# An antibody against a DUF739 family protein

Our antibody covers a surface of helices and loops on a DUF739 family protein, where hydrophobic side chains lie among acidic, basic and polar ones.

The target: MAFNYSKLRGRIIEKYGSQTDFAKAFGCSDRTLSLKMTGKRPWKQIEILKAIKLLDLSEDDIQDYFFALEVQNI

The starting antibody Fv: VH: EVQLVQSGAEVKKPGASVKVSCKASGYTNDALPMHWVRQAPGQGLEWIGGILPIRGDTVYRRKFQGRVTMTADTSTSTVYMELSSLRSEDTAVYYCARVNIYGAFGVWGQGTLVTVSS VL: DVQVTQSPSSLSASVGDRVTITCRSSQSLYDEDGYSYFSWYLHKPGKAPQLLIYEISNRASGVPDRFSGSGSGTDFTLTISSLQPEDFATYYCMQLTEDLVTFGQGTKVEIK

Co-folded model of the target and the binder:
């Protein structure tokens, strides 16, 4: 099942200016973040909680930012 | 407000399995982890494991690896914990609890007594 | 694995007393932006556990001001500033690190 991270990517840019700056605050490499953002490496449960806090989001935002399904067959 | 309602008490023989359910109602959120914690008579709280319902991935305490299986049904906002090869020391009250964004168990189920009698 | 040692295992106190319960982790709980979490719970016989303190020092909704949490690194403290009759219970600390949960062994508080 593929997830769409475009909303997450937009929030990262809004709050941090770049994926590189967010990666520094999150505590991972640019490469690791890129793998997570493209679905090639999973987000651990506690990593999602950390990201929500860093991005000034709420519990209600988790599904839209991390679990939006990729649109297929369009 | 969210409520977690667990299935009723169970009596099992040694060697059997038990499957306890935990249904979320009210404000549900399948993107928050659901964990299981037990308390045996005269003992403290013991963490068993957790599941992220929307993704289905699990983490188990090493002690329970191989005997516990956690599953989720997001269509009913229900999670399940199945413990196999039951022994008398598995007699306990089993709780489900939802993890909030502050990494704490903010909401707990009422508990399910599982009795393993020889 | 993270080990959390809670002390004392039990205590008796009078109404109005100041009560202090401590937990010590085998590994630093200081996290860089949320990888480790620390919380305190109250548990009474026949009831589900109740969250008291989250993120080391924040009171959960409805928790009276007499409960406070503090600590850093490996050492954490729950304080009840003026013990009330309804405070007899067993108290637990909890650490969540890297998706794994560890509870302290509990402190039974008995009212004289």
């Amino acid at each position: 099942m593929a997830f769409n991270y475009s909303k997450l990517r937009g929030r990262i840019i809004e709050k941090y200016g770049s994926q590189t700056d967010f990666a520094k605050a999150f505590g991972c490499s640019d490469r690791t973040l890129s793998l997570k953002m493209t679905g090639k490496r999973p987000w651990k449960q506690i990593e999602i909680l950390k990201a929500i806090k860093l991005l000034d989001l709420s519990e209600d935002d988790i599904q839209d930012y991390f679990f939006a399904l990729e649109v297929q067959n369009i | 407000e969210v409520q977690l309602v667990q299935s009723g008490a169970e009596v099992k023989k040694p060697g059997a399995s038990v499957k306890v359910s935990c249904k979320a109602s009210g404000y549900t959120n399948d993107a928050l982890p659901m964990h299981w914690v037990r308390q045996a008579p005269g003992q403290g709280l013991e963490w068993i494991g957790g599941i992220l319902p929307i993704r289905g991935d699990t983490v188990y305490r090493r002690k329970f690896q191989g005997r516990v299986t956690m599953t989720a049904d997001t269509s009913t906002s229900t999670v399940y914990m199945e413990l196999s090869s039951l022994r008398s020391e598995d007699t306990a009250v089993y709780y489900c609890a939802r993890v909030n964004i502050y990494g704490a168990f903010g909401v707990w189920g009422q508990g399910t007594l599982v009795t393993v009698s020889s | 694995d993270v080990q959390v040692t809670q002390s004392p295992s039990s205590l008796s106190a009078s109404v109005g007393d100041r009560v202090t319960i401590t937990c010590r982790s085998s590994q630093s709980l200081y996290d860089e932006d949320g990888y480790s979490y620390f919380s305190w719970y109250l548990h009474k016989p026949g009831k589900a556990p109740q969250l008291l303190i989250y993120e080391i020092s924040n009171r959960a909704s409805g928790v009276p001001d007499r409960f406070s949490g503090s600590g850093s690194g490996t050492d954490f403290t729950l304080t009840i500033s003026s013990l009330q009759p309804e405070d007899f219970a067993t108290y637990y600390c909890m650490q969540l690190t890297e998706d794994l949960v560890t509870f302290g062994q509990g402190t039974k508080v008995e009212i004289k």

Numbering is sequential along each chain. Antibody residues are labelled heavy or light, and all others are the target's. Every structure and change in binding here comes from computation rather than measurement. Each design is made from, and compared with, the best so far, the incumbent.

## Heavy CDR-H1 and CDR-H2

We begin in CDR-H1 with Y to K at heavy position 27, where tyrosine touches and hydrogen-bonds to D60. Predicted affinity is higher, and this becomes the incumbent. Lysine forms a salt bridge with D60, whose carboxylate probably prefers a positive charge to a neutral hydroxyl.

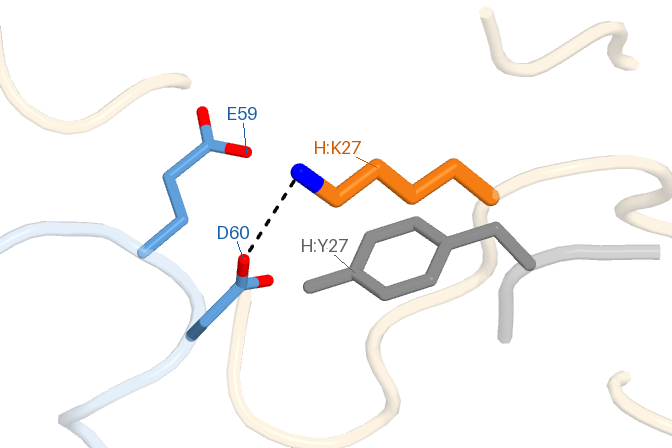
Y to K at heavy 27 beside E59 and D60, with the old side chain gray, the new orange and target residues blue. These views use one predicted model apiece and draw its polar contacts as dashes; the text counts only contacts that most of the models share.

Next is I to W at heavy position 54, in CDR-H2, where isoleucine rests against Q63 and F67. The calculation strongly disfavors it. The antibody cannot be placed reliably, so we can only suspect that the indole fits this spot poorly.

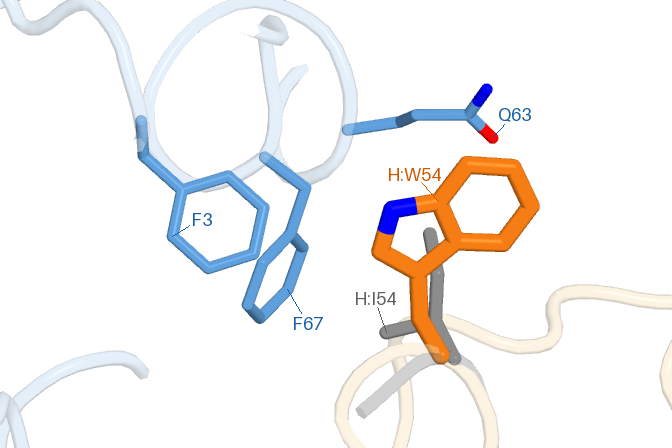
I to W at heavy 54, with F3, Q63 and F67.

Now take P to N at heavy position 33, where proline lies against Q45. This is expected to help, and we keep it. Asparagine still touches Q45, which now hydrogen-bonds to the backbones of heavy 31 and 33 while losing heavy L52 and heavy D57. Light Y37 also reaches L49. A compact residue with the backbone NH that proline lacks may let the loop cradle Q45.

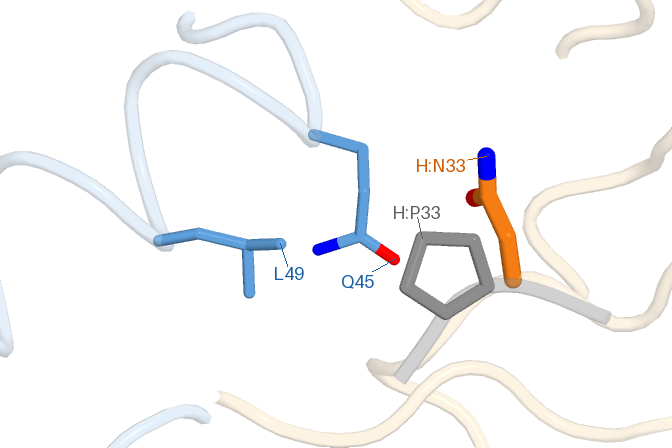
P to N at heavy 33, with Q45 and L49.

## The light loops and their heavy partners

We pair I to V at heavy position 54, against Q63 and F67, with E to Y at light position 98, a CDR-L3 residue grazing K44 and I46. Predicted affinity is much lower. No dependable complex emerges, and we cannot assign blame to either mutation.

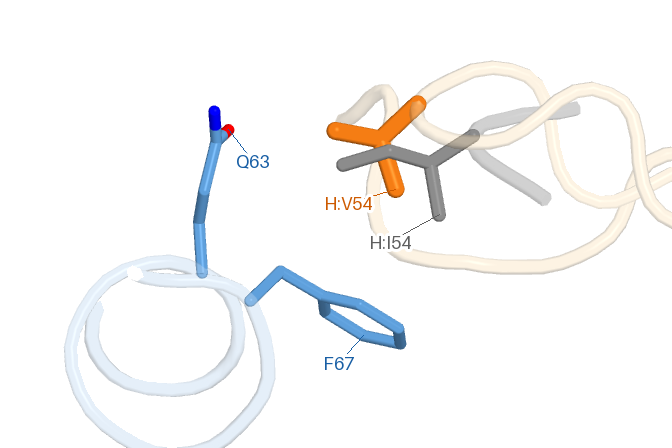
I to V at heavy 54, with Q63 and F67.

Consider G to E at light position 34, in CDR-L1, where glycine has no lasting target contact. The mutation is predicted to be neutral, so the incumbent stays. Glutamate finds no partner either, which probably explains why.

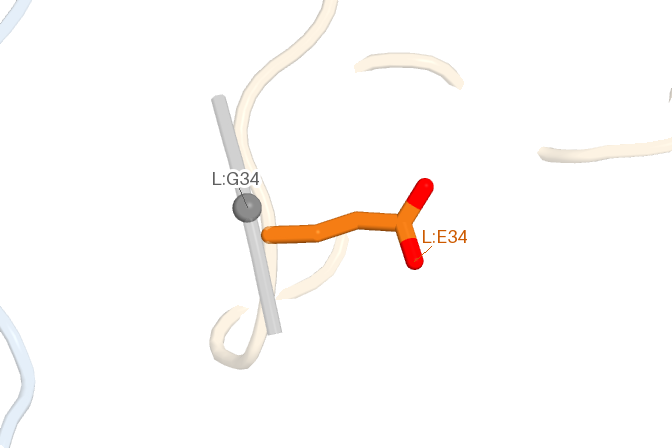
G to E at light 34, with no target residue close enough to draw.

The next design combines A to G at heavy position 31 with Y to D at light position 35. Alanine touches I62 and F67 and bonds to Q45 through its backbone, while tyrosine leans on K50. The calculation favors the pair, and both carry forward. Glycine keeps the backbone bond but gives up the hydrophobic contacts, and heavy I54 leaves Q63. Aspartate forms a salt bridge with K50, a plausible source of the gain, though neither mutation is tested alone.

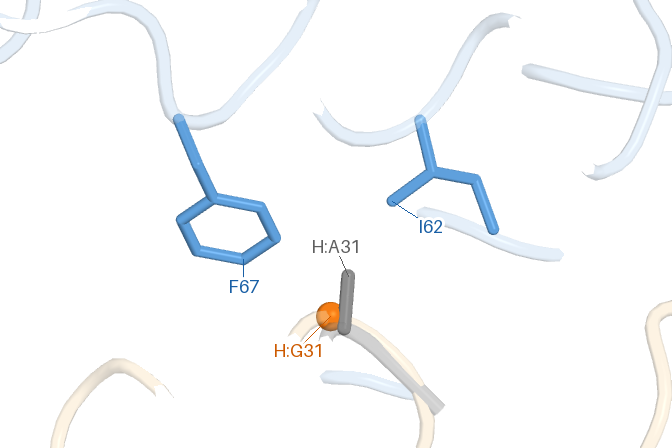
A to G at heavy 31, with I62 and F67.

## Around Q45 and the acidic helix

We now combine N to D at heavy position 33, which holds Q45, with I to Y at heavy position 54, which touches F67. By the model, this design is far less likely to bind. It yields no trustworthy structure, so the added charge, the larger ring or both could be responsible.

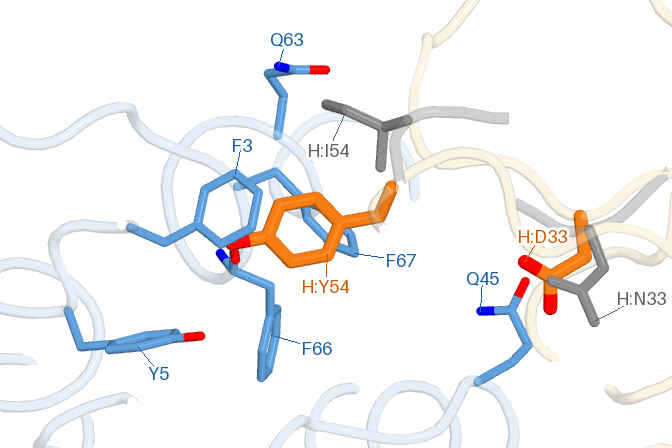
N to D at heavy 33 and I to Y at heavy 54, laid onto the earlier pose near Q45, Q63 and F67.

Suppose we restore two starting residues, with K to Y at heavy position 27 and G to A at heavy position 31. Lysine pairs with D60, and glycine's backbone with Q45. This is expected to hurt. Alanine regains I62 and F67, but tyrosine offers D60 only a hydrogen bond. The recovered packing may not repay the lost salt bridge.

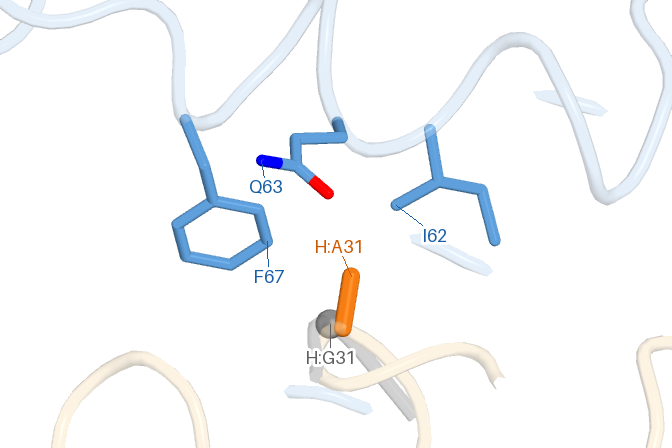
G to A at heavy 31, with I62, Q63 and F67.

Then comes G to H at heavy position 31, whose backbone bonds to Q45. Predicted affinity is far lower. Histidine touches I62, Q63 and F67, but the Q45 bond disappears, heavy N29 lets go of E59, and heavy I101 leaves I52. A bulky side chain seems to push the loop out of place.

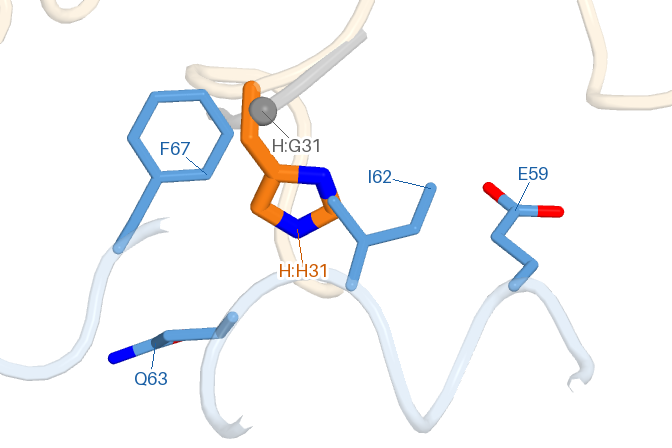
G to H at heavy 31, with E59, I62, Q63 and F67.

What about N to Y at heavy position 33, the other backbone partner of Q45? The calculation disfavors it. Tyrosine still touches Q45, which gains bonds to heavy H35 and light D99 but loses those to the backbones of heavy 31 and 33. The ring probably crowds that arrangement.

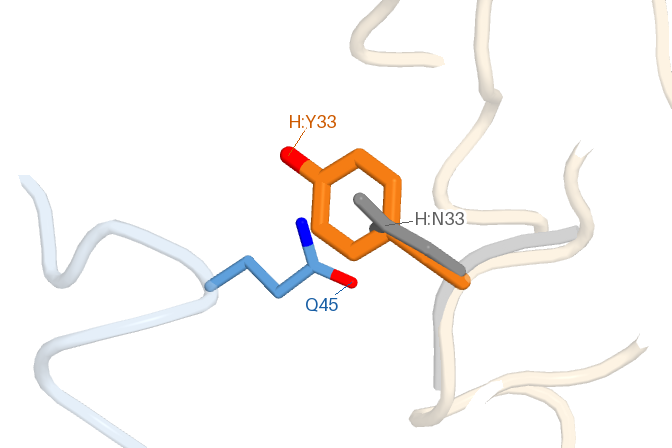
N to Y at heavy 33, with Q45.

Nearby we try N to S at heavy position 29, where asparagine hydrogen-bonds to the backbone of E59. The mutation is predicted to be deleterious. Serine merely brushes I62 and is presumably too short to make that bond.

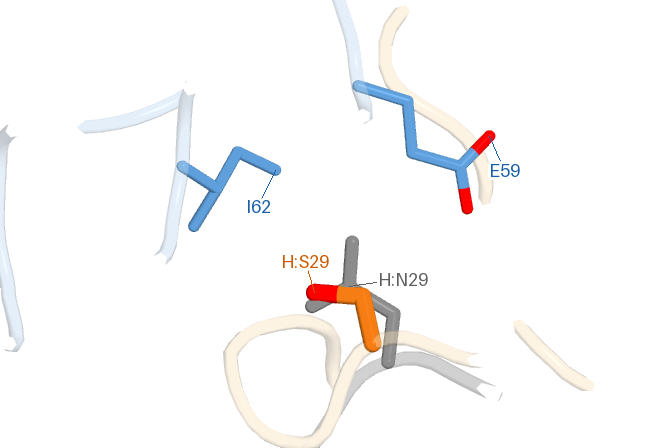
N to S at heavy 29, with E59 and I62.

## The I46 helix and neighboring patches

In CDR-L3 we make T to M at light position 97, where threonine just skims I46. Predicted affinity is about unchanged, and the incumbent stands. Methionine makes the same glancing contact, suggesting that its extra length goes unused.

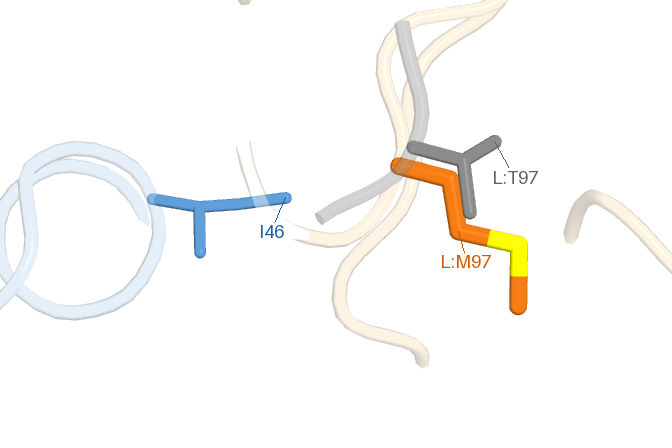
T to M at light 97, with I46.

Another design joins G to Q at heavy position 103, in CDR-H3, with D to P at light position 35. Glycine grazes L49, and aspartate pairs with K50. Together they are expected to hurt considerably. Glutamine contacts I46 and L49 and bonds to the I46 backbone, and light E98 gains a salt bridge with K44. However, proline only rests against K50, and light Y37 loses L49. Those losses may outweigh the gains, though we cannot separate the two mutations.

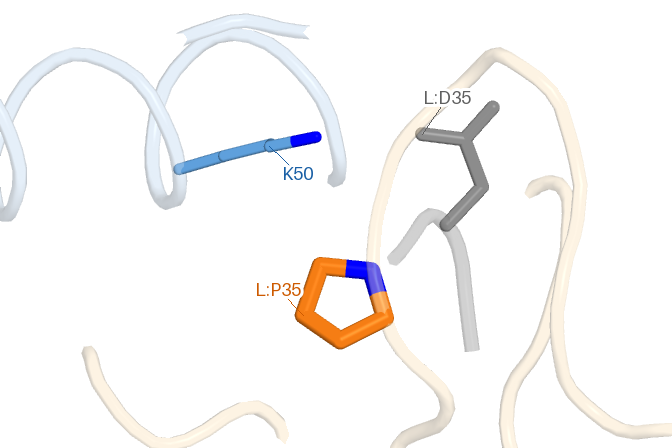
D to P at light 35 beside K50, with the old binder laid onto the new pose.

Next we pair I to M at heavy position 54, against F67, with D to N at light position 99, which touches Q45 and I46 and bonds to the latter's backbone. The pair is predicted to be strongly deleterious. The antibody shifts, neither new residue keeps a steady contact, and neighbors lose F3, F67 and I46. Either mutation might have removed an anchor.

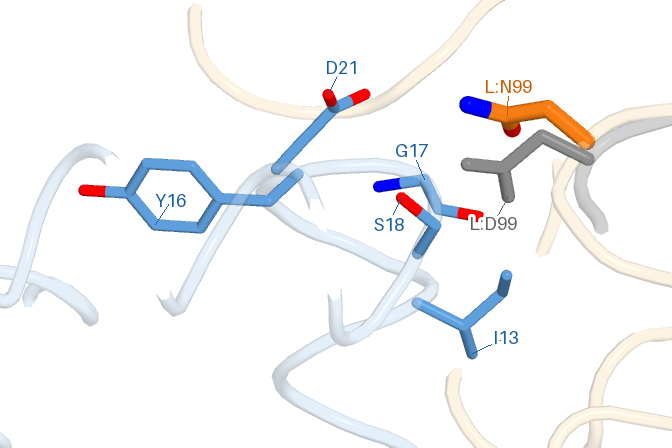
D to N at light 99, with the old binder laid onto the new pose near I13, Y16, G17, S18 and D21.

Take R to M at heavy position 55, where arginine lies against F3 and hydrogen-bonds to the backbone of W43. The model makes this design much less likely to bind. The antibody moves, methionine meets F67 instead, and light D99 loses its packing against I46. Methionine's side chain cannot donate a hydrogen bond, so arginine's bond probably helps set the orientation.

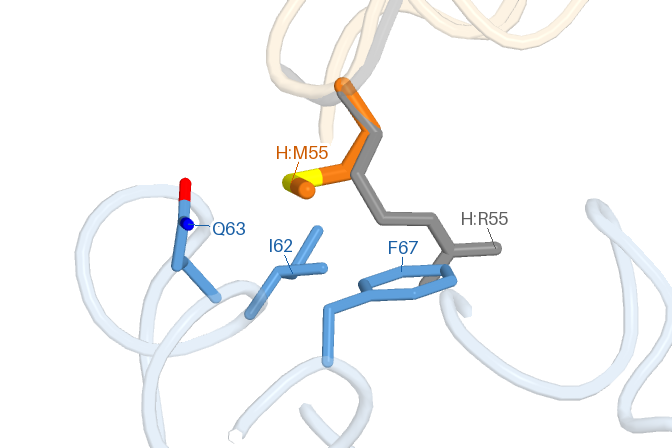
R to M at heavy 55, with the old binder laid onto the new pose near I62, Q63 and F67.

In CDR-L1 we try Y to F at light position 37, whose ring covers I46 and L49. The calculation has no real preference, so tyrosine stays. Phenylalanine keeps both contacts, suggesting that the hydroxyl adds little.

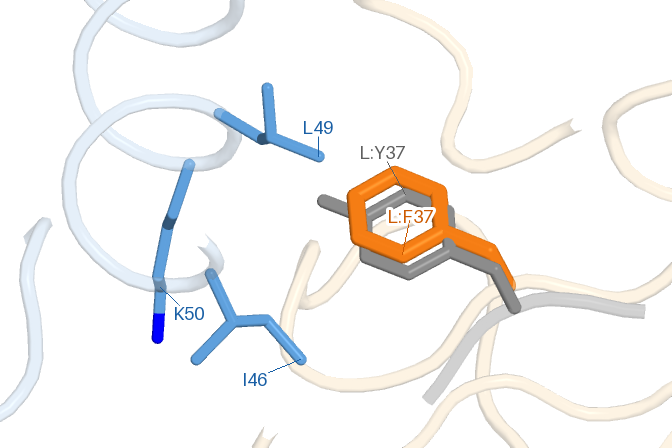
Y to F at light 37, with I46, L49 and K50.

Now consider L to K at heavy position 32, where leucine nestles against E59 and I62. Predicted affinity is sharply lower. There is no reliable structure to inspect, but burying a charge beside I62 may cost more than nearby E59 can repay.

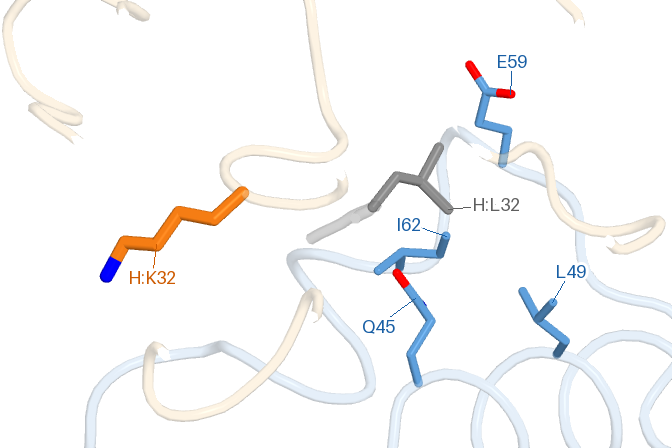
L to K at heavy 32, laid onto the earlier pose with Q45, L49, E59 and I62.

## The whole interface

The overall best design carries Y to K at heavy 27, A to G at heavy 31, P to N at heavy 33 and Y to D at light 35. Its predicted affinity is far higher than the starting antibody's, and its interface is modelled with confidence.

Its sequence: VH: EVQLVQSGAEVKKPGASVKVSCKASGKTNDGLNMHWVRQAPGQGLEWIGGILPIRGDTVYRRKFQGRVTMTADTSTSTVYMELSSLRSEDTAVYYCARVNIYGAFGVWGQGTLVTVSS VL: DVQVTQSPSSLSASVGDRVTITCRSSQSLYDEDGDSYFSWYLHKPGKAPQLLIYEISNRASGVPDRFSGSGSGTDFTLTISSLQPEDFATYYCMQLTEDLVTFGQGTKVEIK

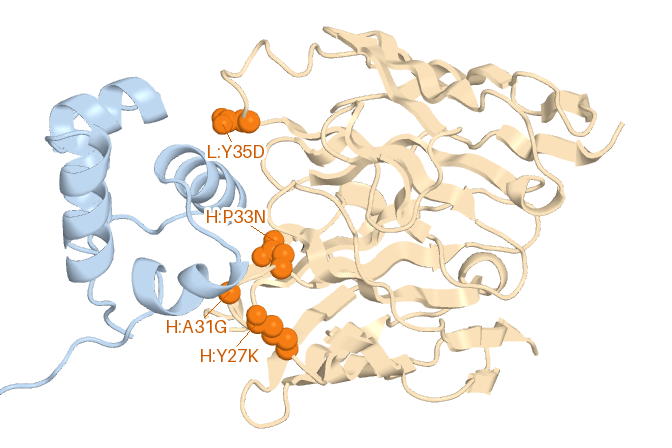
The final complex, with the target pale blue, the binder pale orange and side chains that differ from the start as orange spheres.

So what does this target want? The predictions favor complementary charges: heavy K27 and heavy R98 facing D60 and E59, and light D35 and light E55 facing K50 and K53. They favor a compact CDR-H1, with heavy G31 and heavy N33 offering their backbones to Q45. They also favor side chains that bond to the target's backbone, namely heavy N29, heavy R55 and light D99. Hydrophobic contact comes from heavy L32 on I62, heavy I54 on F67, and an aromatic ring at light 37 over I46 and L49.

By the same predictions, avoid bulk at heavy 31 and 33, lysine at heavy 32, and losing the hydrogen bonds at heavy 29 and 55. Every design replacing heavy I54 is strongly disfavored, although only tryptophan is tried alone. Be wary of any mutation that gains contacts at the expense of an existing salt bridge or backbone bond.